Q: What is the target?

A: It is BLOC-1-related complex subunit 5 from Linnemannia, possibly just one domain of it. The site is a largely hydrophobic stretch of helices and connecting loop.

Q: Here is the target sequence: MDQVPGIIRVVDPNEEQEDEALVALRALPKFEPLVVPDAPSHFSLTSVFGAFSATADSRGASTELAFNPSVLIDILVQINAHSKRCGQDIQEFQRSLGTKMRALDDFTAGAVQELTVIHQQAKTNSGELLSVHALSKQAQTTTTLLHGIVDKLNLISDALPAEAGVVGISESAYPHLYQYLQIRRQ

And here is the starting minibinder: SDDDLMDAMLIIAAKGLAALQNDIDILSILADDGDDENKRLLEAAKAAKKDLEEYREKVKERKRRR

The predicted pose of the binder on its target:
């Protein structure tokens, strides 16, 4: 009786849904599948040994030798070949995963370097913009001084008697000077 | 004296030309960045400098004739 011959068994295979069965096994009880037909593709060794015992009893020991050597060797060869293929597949998967992880790391490092370059360029451009603003403010201050100079020249020329023959700076005679002052006032 | 006032005018005009030259120098730096508006301001500043130079020369000439 065993534990349930053929009636119950955890289905396994597996697929990627192993999460449910694996969680059950890890959960504390050591175990115990509830219902699963004993995987039909998985033979219980006890059942095989039982069949051998029944056969040996009915026939004596005559079939045991011819059966064991040849069949066991073939099974061992197939198991060994399967195990080698699984090992090769696992090794190749691990190598592929390592290659992808290195590629991701290289991509991330390149992205950080590109962001660092862009940040340094933005910082340099911001410093250049501040310098341009300081120069523009100095030019505006100088233009204010120039307004005062024109006003002083006109004030002095008005203070001079007409016999001196000196006239002020009029917009009609010096339009470019006044045009510049007007543009820079804003 | 009248000559003293004309000398003061020549000194003040020279200070105005120096201020304009300072503006021209700053605008020349700003225009090298390819900004068309600063290039137009530079040309306007140069024209203004020429007007003030003409005024200063006229004051010089009138002082010399006095």
């Amino acid at each position: 009786m065993d534990q349930v011959p053929g009636i119950i068994r955890v289905v396994d295979p597996n697929e990627e849904q192993e999460d449910e069965a694996l969680v059950a096994l890890r959960a504390l009880p050591k175990f115990e599948p509830l219902v699963v037909p004993d995987a039909p593709s998985h033979f219980s060794l006890t059942s095989v040994f039982g069949a051998f015992s029944a056969t040996a009893d009915s026939r004596g020991a005559s079939t045991e030798l011819a059966f064991n050597p040849s069949v066991l060797i073939d099974i061992l060869v197939q198991i060994n070949a399967h195990s080698k293929r699984c090992g090769q597949d696992i090794q190749e998967f691990q190598r592929s995963l390592g290659t992808k992880m290195r590629a991701l790391d290289d991509f991330t490092a390149g992205a950080v370097q590109e962001l660092t370059v862009i940040h340094q360029q933005a910082k340099t451009n911001s410093g250049e913009l501040l310098s341009v603003h300081a120069l523009s403010k100095q030019a505006q201050t100088t233009t204010t001084l120039l307004h005062g100079i024109v006003d002083k020249l006109n004030l002095i020329s008005d203070a001079l008697p007409a016999e001196a023959g000196v006239v002020g700076i009029s917009e009609s005679a010096y339009p470019h000077l006044y045009q510049y002052l007007q543009i820079r006032r804003q | 004296s009248d000559d003293d006032l004309m000398d003061a005018m020549l000194i003040i005009a020279a200070k105005g030309l120096a201020a304009l030259q300072n503006d021209i120098d700053i605008l020349s730096i700003l225009a090298d960045d390819g900004d068309d508006e600063n290039k137009r301001l530079l040309e306007a500043a140069k024209a203004a400098k020429k007007d003030l130079e003409e005024y200063r020369e006229k004051v010089k000439e009138r002082k010399r004739r006095r």

How do they meet?

A: The binder's first helix follows the target from Val132 to Pro161, while its second covers Gly165 to Arg184. Residues numbered up to 66 are the binder's, and those above 100 are the target's. All structures and outcomes here reflect a model's prediction of the interface, not laboratory measurement.

Q: What happens with Leu5Met, Tyr55Phe and Arg66Gln?

A: Predicted binding is essentially unchanged, so the starting design remains the current lead. Phe55 loses tyrosine's hydrogen bond to the target's Val167 backbone but still lies against Leu153, Ile169 and Tyr174, suggesting the hydroxyl is dispensable. Met5 adds Ala159, and position 66 stays peripheral.

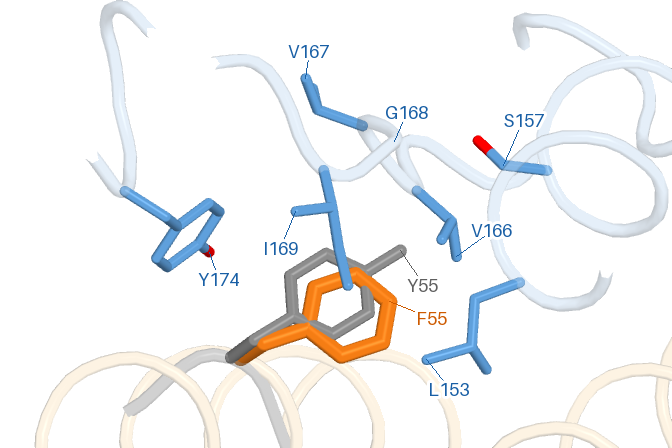
Tyr55Phe near target Leu153, Val167 and Tyr174, with the old side chain gray, the new one orange and target residues blue. Only one of the repeated predictions is pictured each time, with dashes for its possible hydrogen bonds; the text goes by what most predictions agree on, which may be fewer bonds.

Q: What about Ala44Leu with Ala48Gly?

A: The pair is predicted to be tolerated, without displacing the current lead. Leu44 reaches the target's His176, Gln179 and Tyr180, while Gly48 gives up alanine's packing against Leu177 and Tyr180. Gain and loss may cancel.

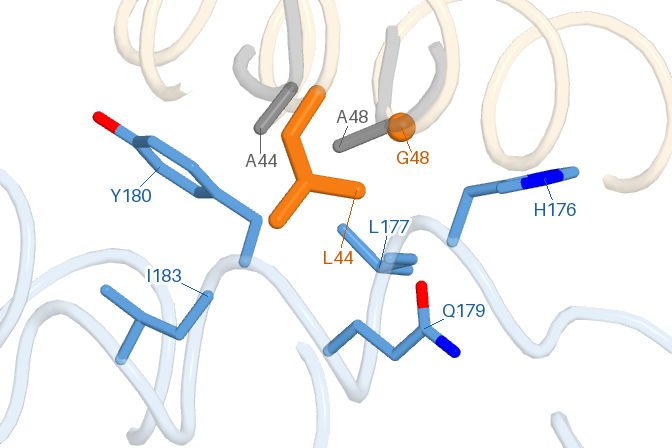
Ala44Leu and Ala48Gly beside target His176, Leu177 and Tyr180.

Q: And Leu5Ala, Met9Leu, Ile12Leu and Tyr55Phe?

A: Predicted affinity rises, making this variant the current lead. Ala5 and Leu9 touch fewer target residues than their predecessors, and Leu12 keeps the same partners. Phe55 and Val59 now meet the target's Val166, and Leu52 meets Leu177. The second helix may sit better, but no single mutation can be credited.

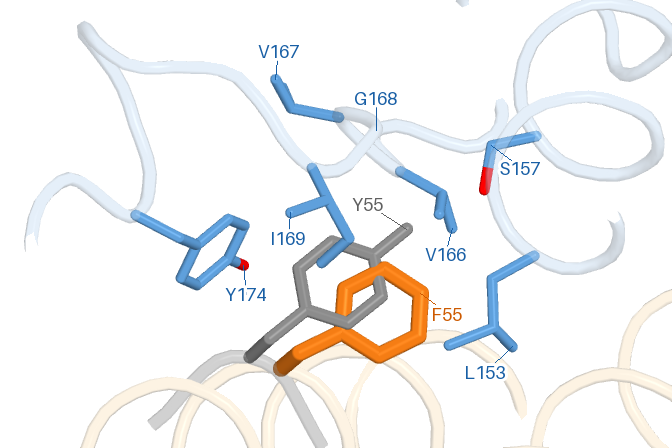
Tyr55Phe among target Leu153, Val166, Ile169 and Tyr174.

Q: How do Ala13Val, Ile26Tyr, Asp51Asn and Leu52Tyr fare?

A: They are strongly disfavored by the calculation. Val13 and Tyr52 both press on the target's Leu153, while Leu12 loses Ile149 and Val59 loses Val166, which hints at crowding. Tyr26 trades Gln138 for Ser136. Asn51 keeps aspartate's hydrogen bonds but lacks its charge.

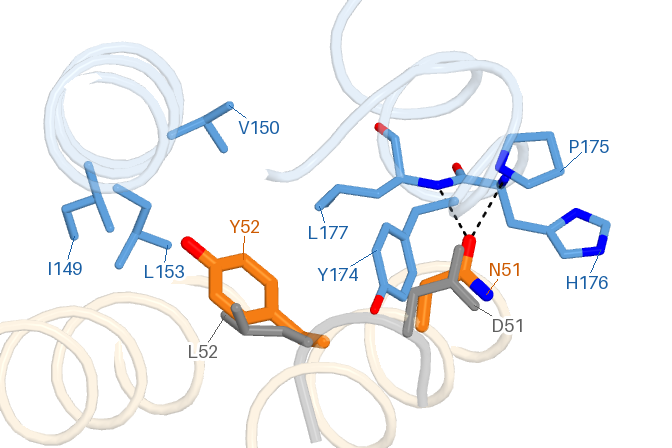
Asp51Asn and Leu52Tyr near target Leu153, His176 and Leu177.

Q: What do Ala19Leu, Asp23Glu and Arg62Ala do?

A: Predicted binding is improved, and this becomes the current lead. Leu19 covers the target's Thr142 and Leu145, a surface alanine scarcely reached. The longer Glu23 keeps hydrogen bonds to Thr143 and Tyr180 and adds a salt bridge with Arg184. Either could outweigh Ala62's withdrawal from Gly165.

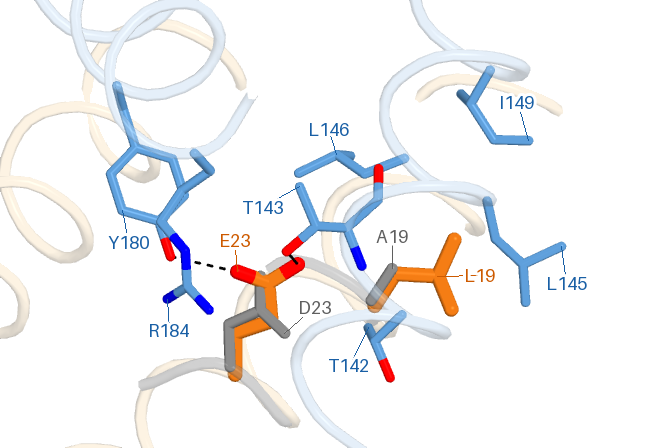
Asp23Glu and Ala19Leu with target Thr142, Leu145 and Arg184.

Q: What of Lys15Val and Glu23Leu?

A: This pair is predicted to be advantageous and is carried forward as the current lead. Val15 rests on the target's Ile149, which lysine only grazed. Leu23 gives up the hydrogen bonds and salt bridge and lies against Ala139, Thr142 and Tyr180. Burying polar groups costs them their water, so nonpolar contact may be the better bargain here.

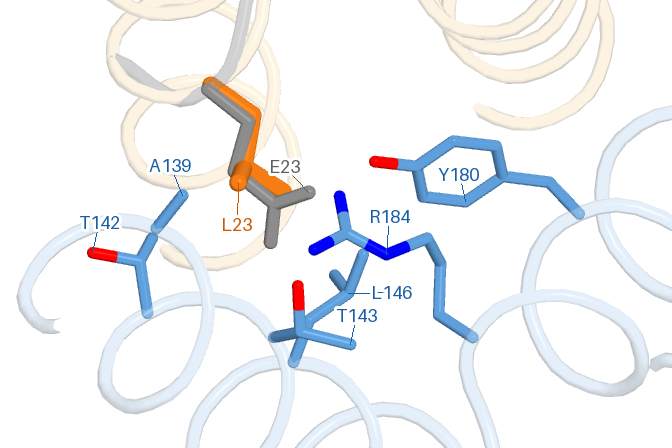
Glu23Leu beside target Ala139, Thr142, Tyr180 and Arg184.

Q: How about Leu12Pro, Leu27Tyr and Ala47Phe?

A: Predicted affinity holds about level, and the current lead stays. Pro12 retains the target's Ile149, Lys152 and Leu153, although proline usually strains a helix. Tyr27 gains a hydrogen bond to Tyr180 as Ala45 loses that residue. Phe47, like alanine, meets only His176.

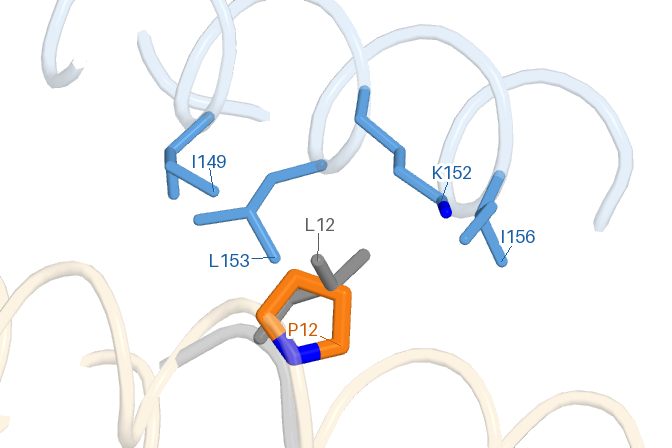
Leu12Pro against target Ile149, Lys152 and Leu153.

Q: And Leu12Phe, Leu19Ile and Phe55His?

A: Predicted affinity falls. Phe12 adds the target's Ile156 and Ile19 adds Ile149, but His55 loses Leu153 and Val166 while hydrogen bonding to Tyr174. A smaller, more polar ring plausibly suits this hydrophobic patch less well.

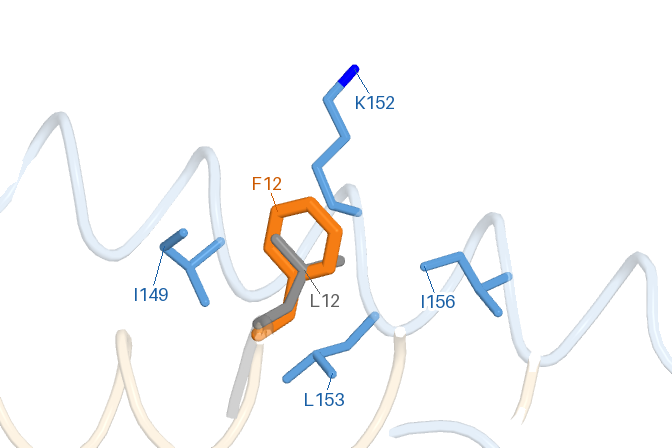
Leu12Phe near target Ile149, Leu153 and Ile156.

Q: What comes of Ile26Leu, Leu41Val, Ala48Ile and Lys58Pro?

A: The set is predicted to be damaging. Leu26 loses the target's Leu135, Val41 falls short of Arg184, and Ile48 swaps Leu177 for His176. Tyr180 also parts from Leu23 and Ala45, perhaps pushed by the bulkier Ile48. Pro58 touches Val167 but may distort the second helix.

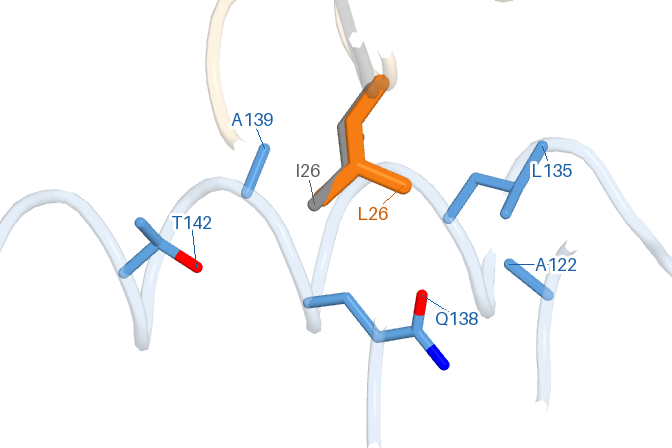
Ile26Leu near target Leu135, Gln138 and Ala139, with the old binder laid onto the new pose.

Q: What about Val15Glu, Ala47Thr, Asp51Tyr and Arg65Met?

A: Predicted binding is sharply reduced. Tyr51 still hydrogen bonds to the target's His176, but aspartate's bonds to the backbone of His176 and Leu177 are gone. Glu15 also puts a charge against hydrophobic Ile149. Both are plausible causes, whereas Thr47 keeps His176 and Met65 loses only faint contacts.

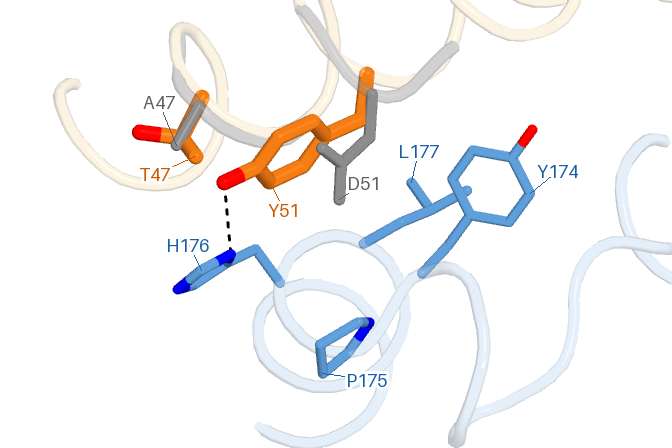
Asp51Tyr and Ala47Thr beside target Tyr174, His176 and Leu177.

Q: And Leu23Met with Arg65Met?

A: The calculation finds little difference, so the current lead is kept. Met23 retains the target's Ala139 and Thr142 and exchanges Tyr180 for Thr143, while Leu20 picks up Tyr180. Met65 makes no lasting contact. Either nonpolar side chain seems to serve at 23.

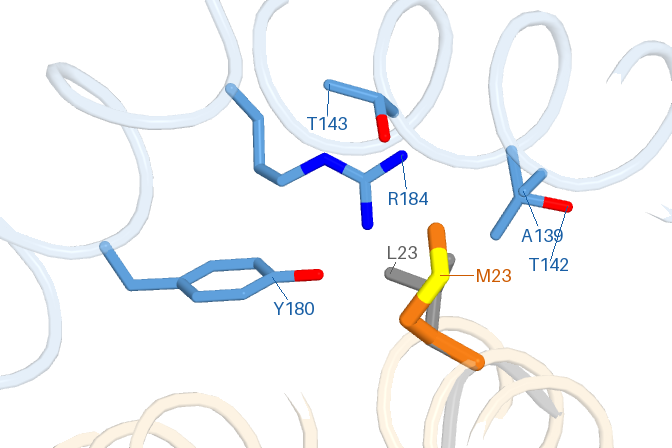
Leu23Met near target Ala139, Thr143 and Tyr180, with the old binder laid onto the new pose.

Q: How do Gly16Tyr, Ile26Leu, Glu54Arg and Arg65Gln turn out?

A: Predicted affinity falls steeply. Tyr16 inserts a large ring among the target's Leu146, Ile149, Val150 and Leu177, where glycine left room. Leu20 loses Leu146 and Leu23 loses Thr142, as though the helix were wedged away. Leu26 again misses Leu135, Arg54 bonds to the Ala173 backbone, and Gln65 stays clear.

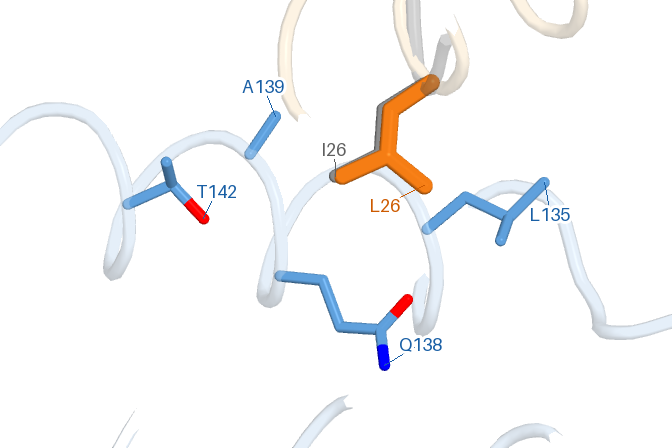
Ile26Leu beside target Leu135, Gln138 and Ala139, with the old binder laid onto the new pose.

Q: What happens with Asp2Glu, Leu9Phe, Leu20Ile and Asn22Thr?

A: These are predicted to be severely damaging. Phe9 extends to the target's Leu160, which Glu2 and Ala5 no longer touch, and Phe55 loses Leu153. The larger ring may displace its neighbors. Thr22 also lacks asparagine's hydrogen bond to Thr142, while Ile20 keeps Leu146.

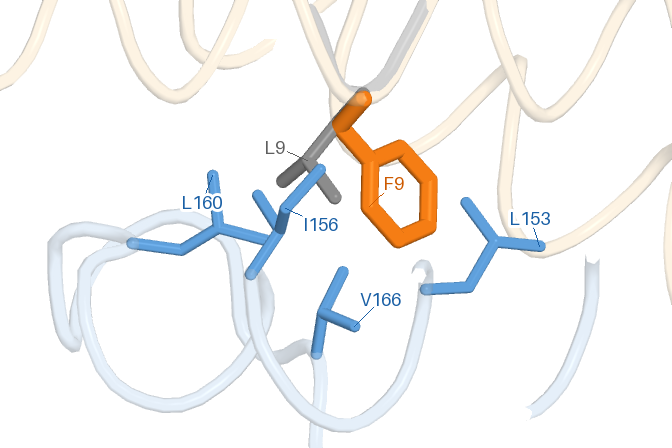
Leu9Phe near target Leu153, Ile156 and Leu160, with the old binder laid onto the new pose.

Q: What about restoring starting residues with Leu9Met, Leu19Ala and Ala62Arg?

A: Predicted binding is about the same, and the current lead stands. Ala19 relinquishes the target's Thr142, Leu145 and Leu146. In possible compensation, flexible Met9 adds Ser157, Leu160 and Val166, and Arg62 bonds to the Gly165 backbone.

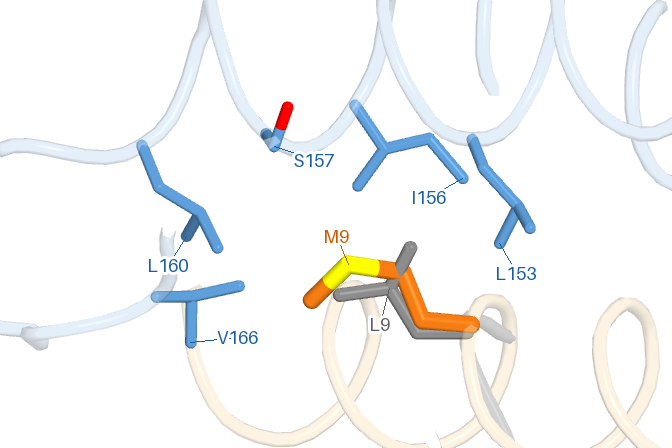
Leu9Met among target Leu153, Ser157 and Val166, with the old binder laid onto the new pose.

Q: And Met6Leu, Ile26Thr and Ala44Val?

A: They are predicted to be tolerated, with no change of lead. Thr26, branched like isoleucine, keeps the target's Leu135 and hydrogen bonds to Gln138, though it loses Ala139. Val44 reaches Gln179, Tyr180 and Ile183 as Ala48 loses Tyr180. Position 6 remains marginal.

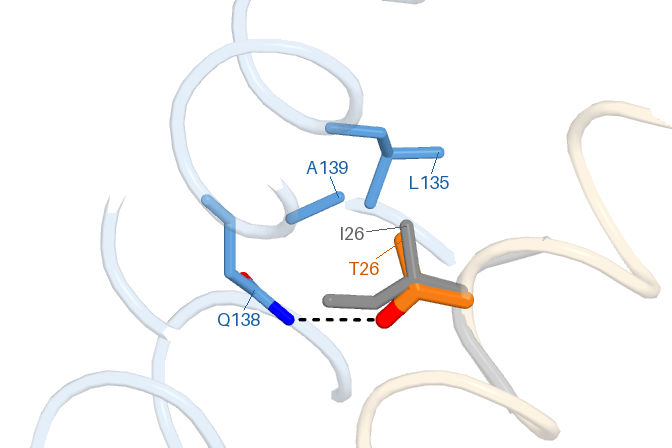
Ile26Thr by target Leu135, Gln138 and Ala139, with the old binder laid onto the new pose.

Q: What do Gly16Val, Asp51Met and Leu52Met do?

A: The calculation strongly disfavors them. Met51 cannot make aspartate's hydrogen bonds to the target's His176 and Leu177 backbone, and Met52 moves from Leu177 to Ile169 and Tyr174. Val16 adds bulk against Leu146 and Ile149. Lost anchoring and crowding could both contribute.

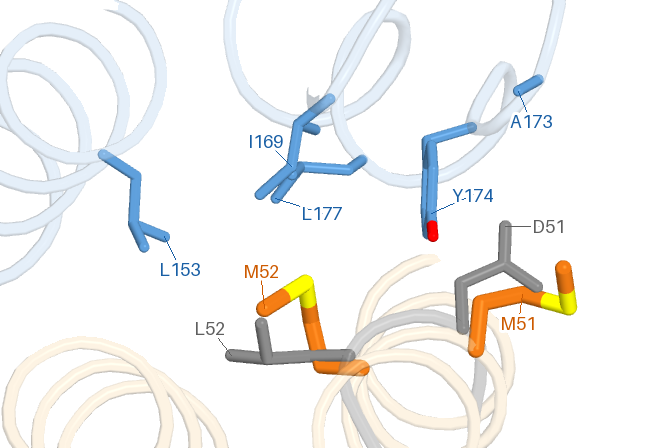
Asp51Met and Leu52Met near target Ile169, Tyr174 and Leu177.

Q: Which design is best overall?

A: The one carrying Leu5Ala, Met9Leu, Ile12Leu, Lys15Val, Ala19Leu, Asp23Leu, Tyr55Phe and Arg62Ala. It is strongly favored over the start by the calculation, and its interface is confidently predicted.

Its sequence is: SDDDAMDALLILAAVGLALLQNLIDILSILADDGDDENKRLLEAAKAAKKDLEEFREKVKEAKRRR

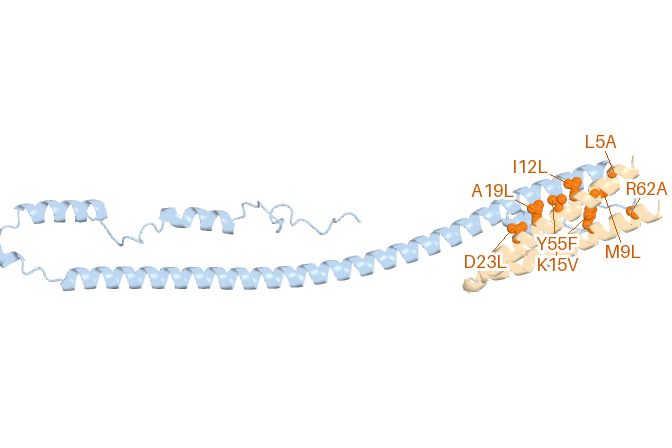
The final complex, with the target pale blue, the binder pale orange and side chains differing from the start as orange spheres.

Q: So what does this target want from a binder?

A: The predictions favor medium-sized nonpolar side chains at binder positions 9, 12, 15 and 23, facing the target helix from Ala139 to Ile156. Leucine fits at 19, though alanine can be accommodated, and isoleucine or threonine at 26 keeps hold of Leu135. On the second helix, they favor a small residue at 48, leucine at 52 against Leu177, phenylalanine or tyrosine at 55, and Asp51 bonded to the His176 and Leu177 backbone.

Every variant that replaces Asp51 or enlarges Gly16 has much lower predicted affinity, so both are best left alone. Phenylalanine at 9, glutamate at 15, leucine at 26 and histidine at 55 also appear only in disfavored variants. These mutations always come with others, so each warning is an inference.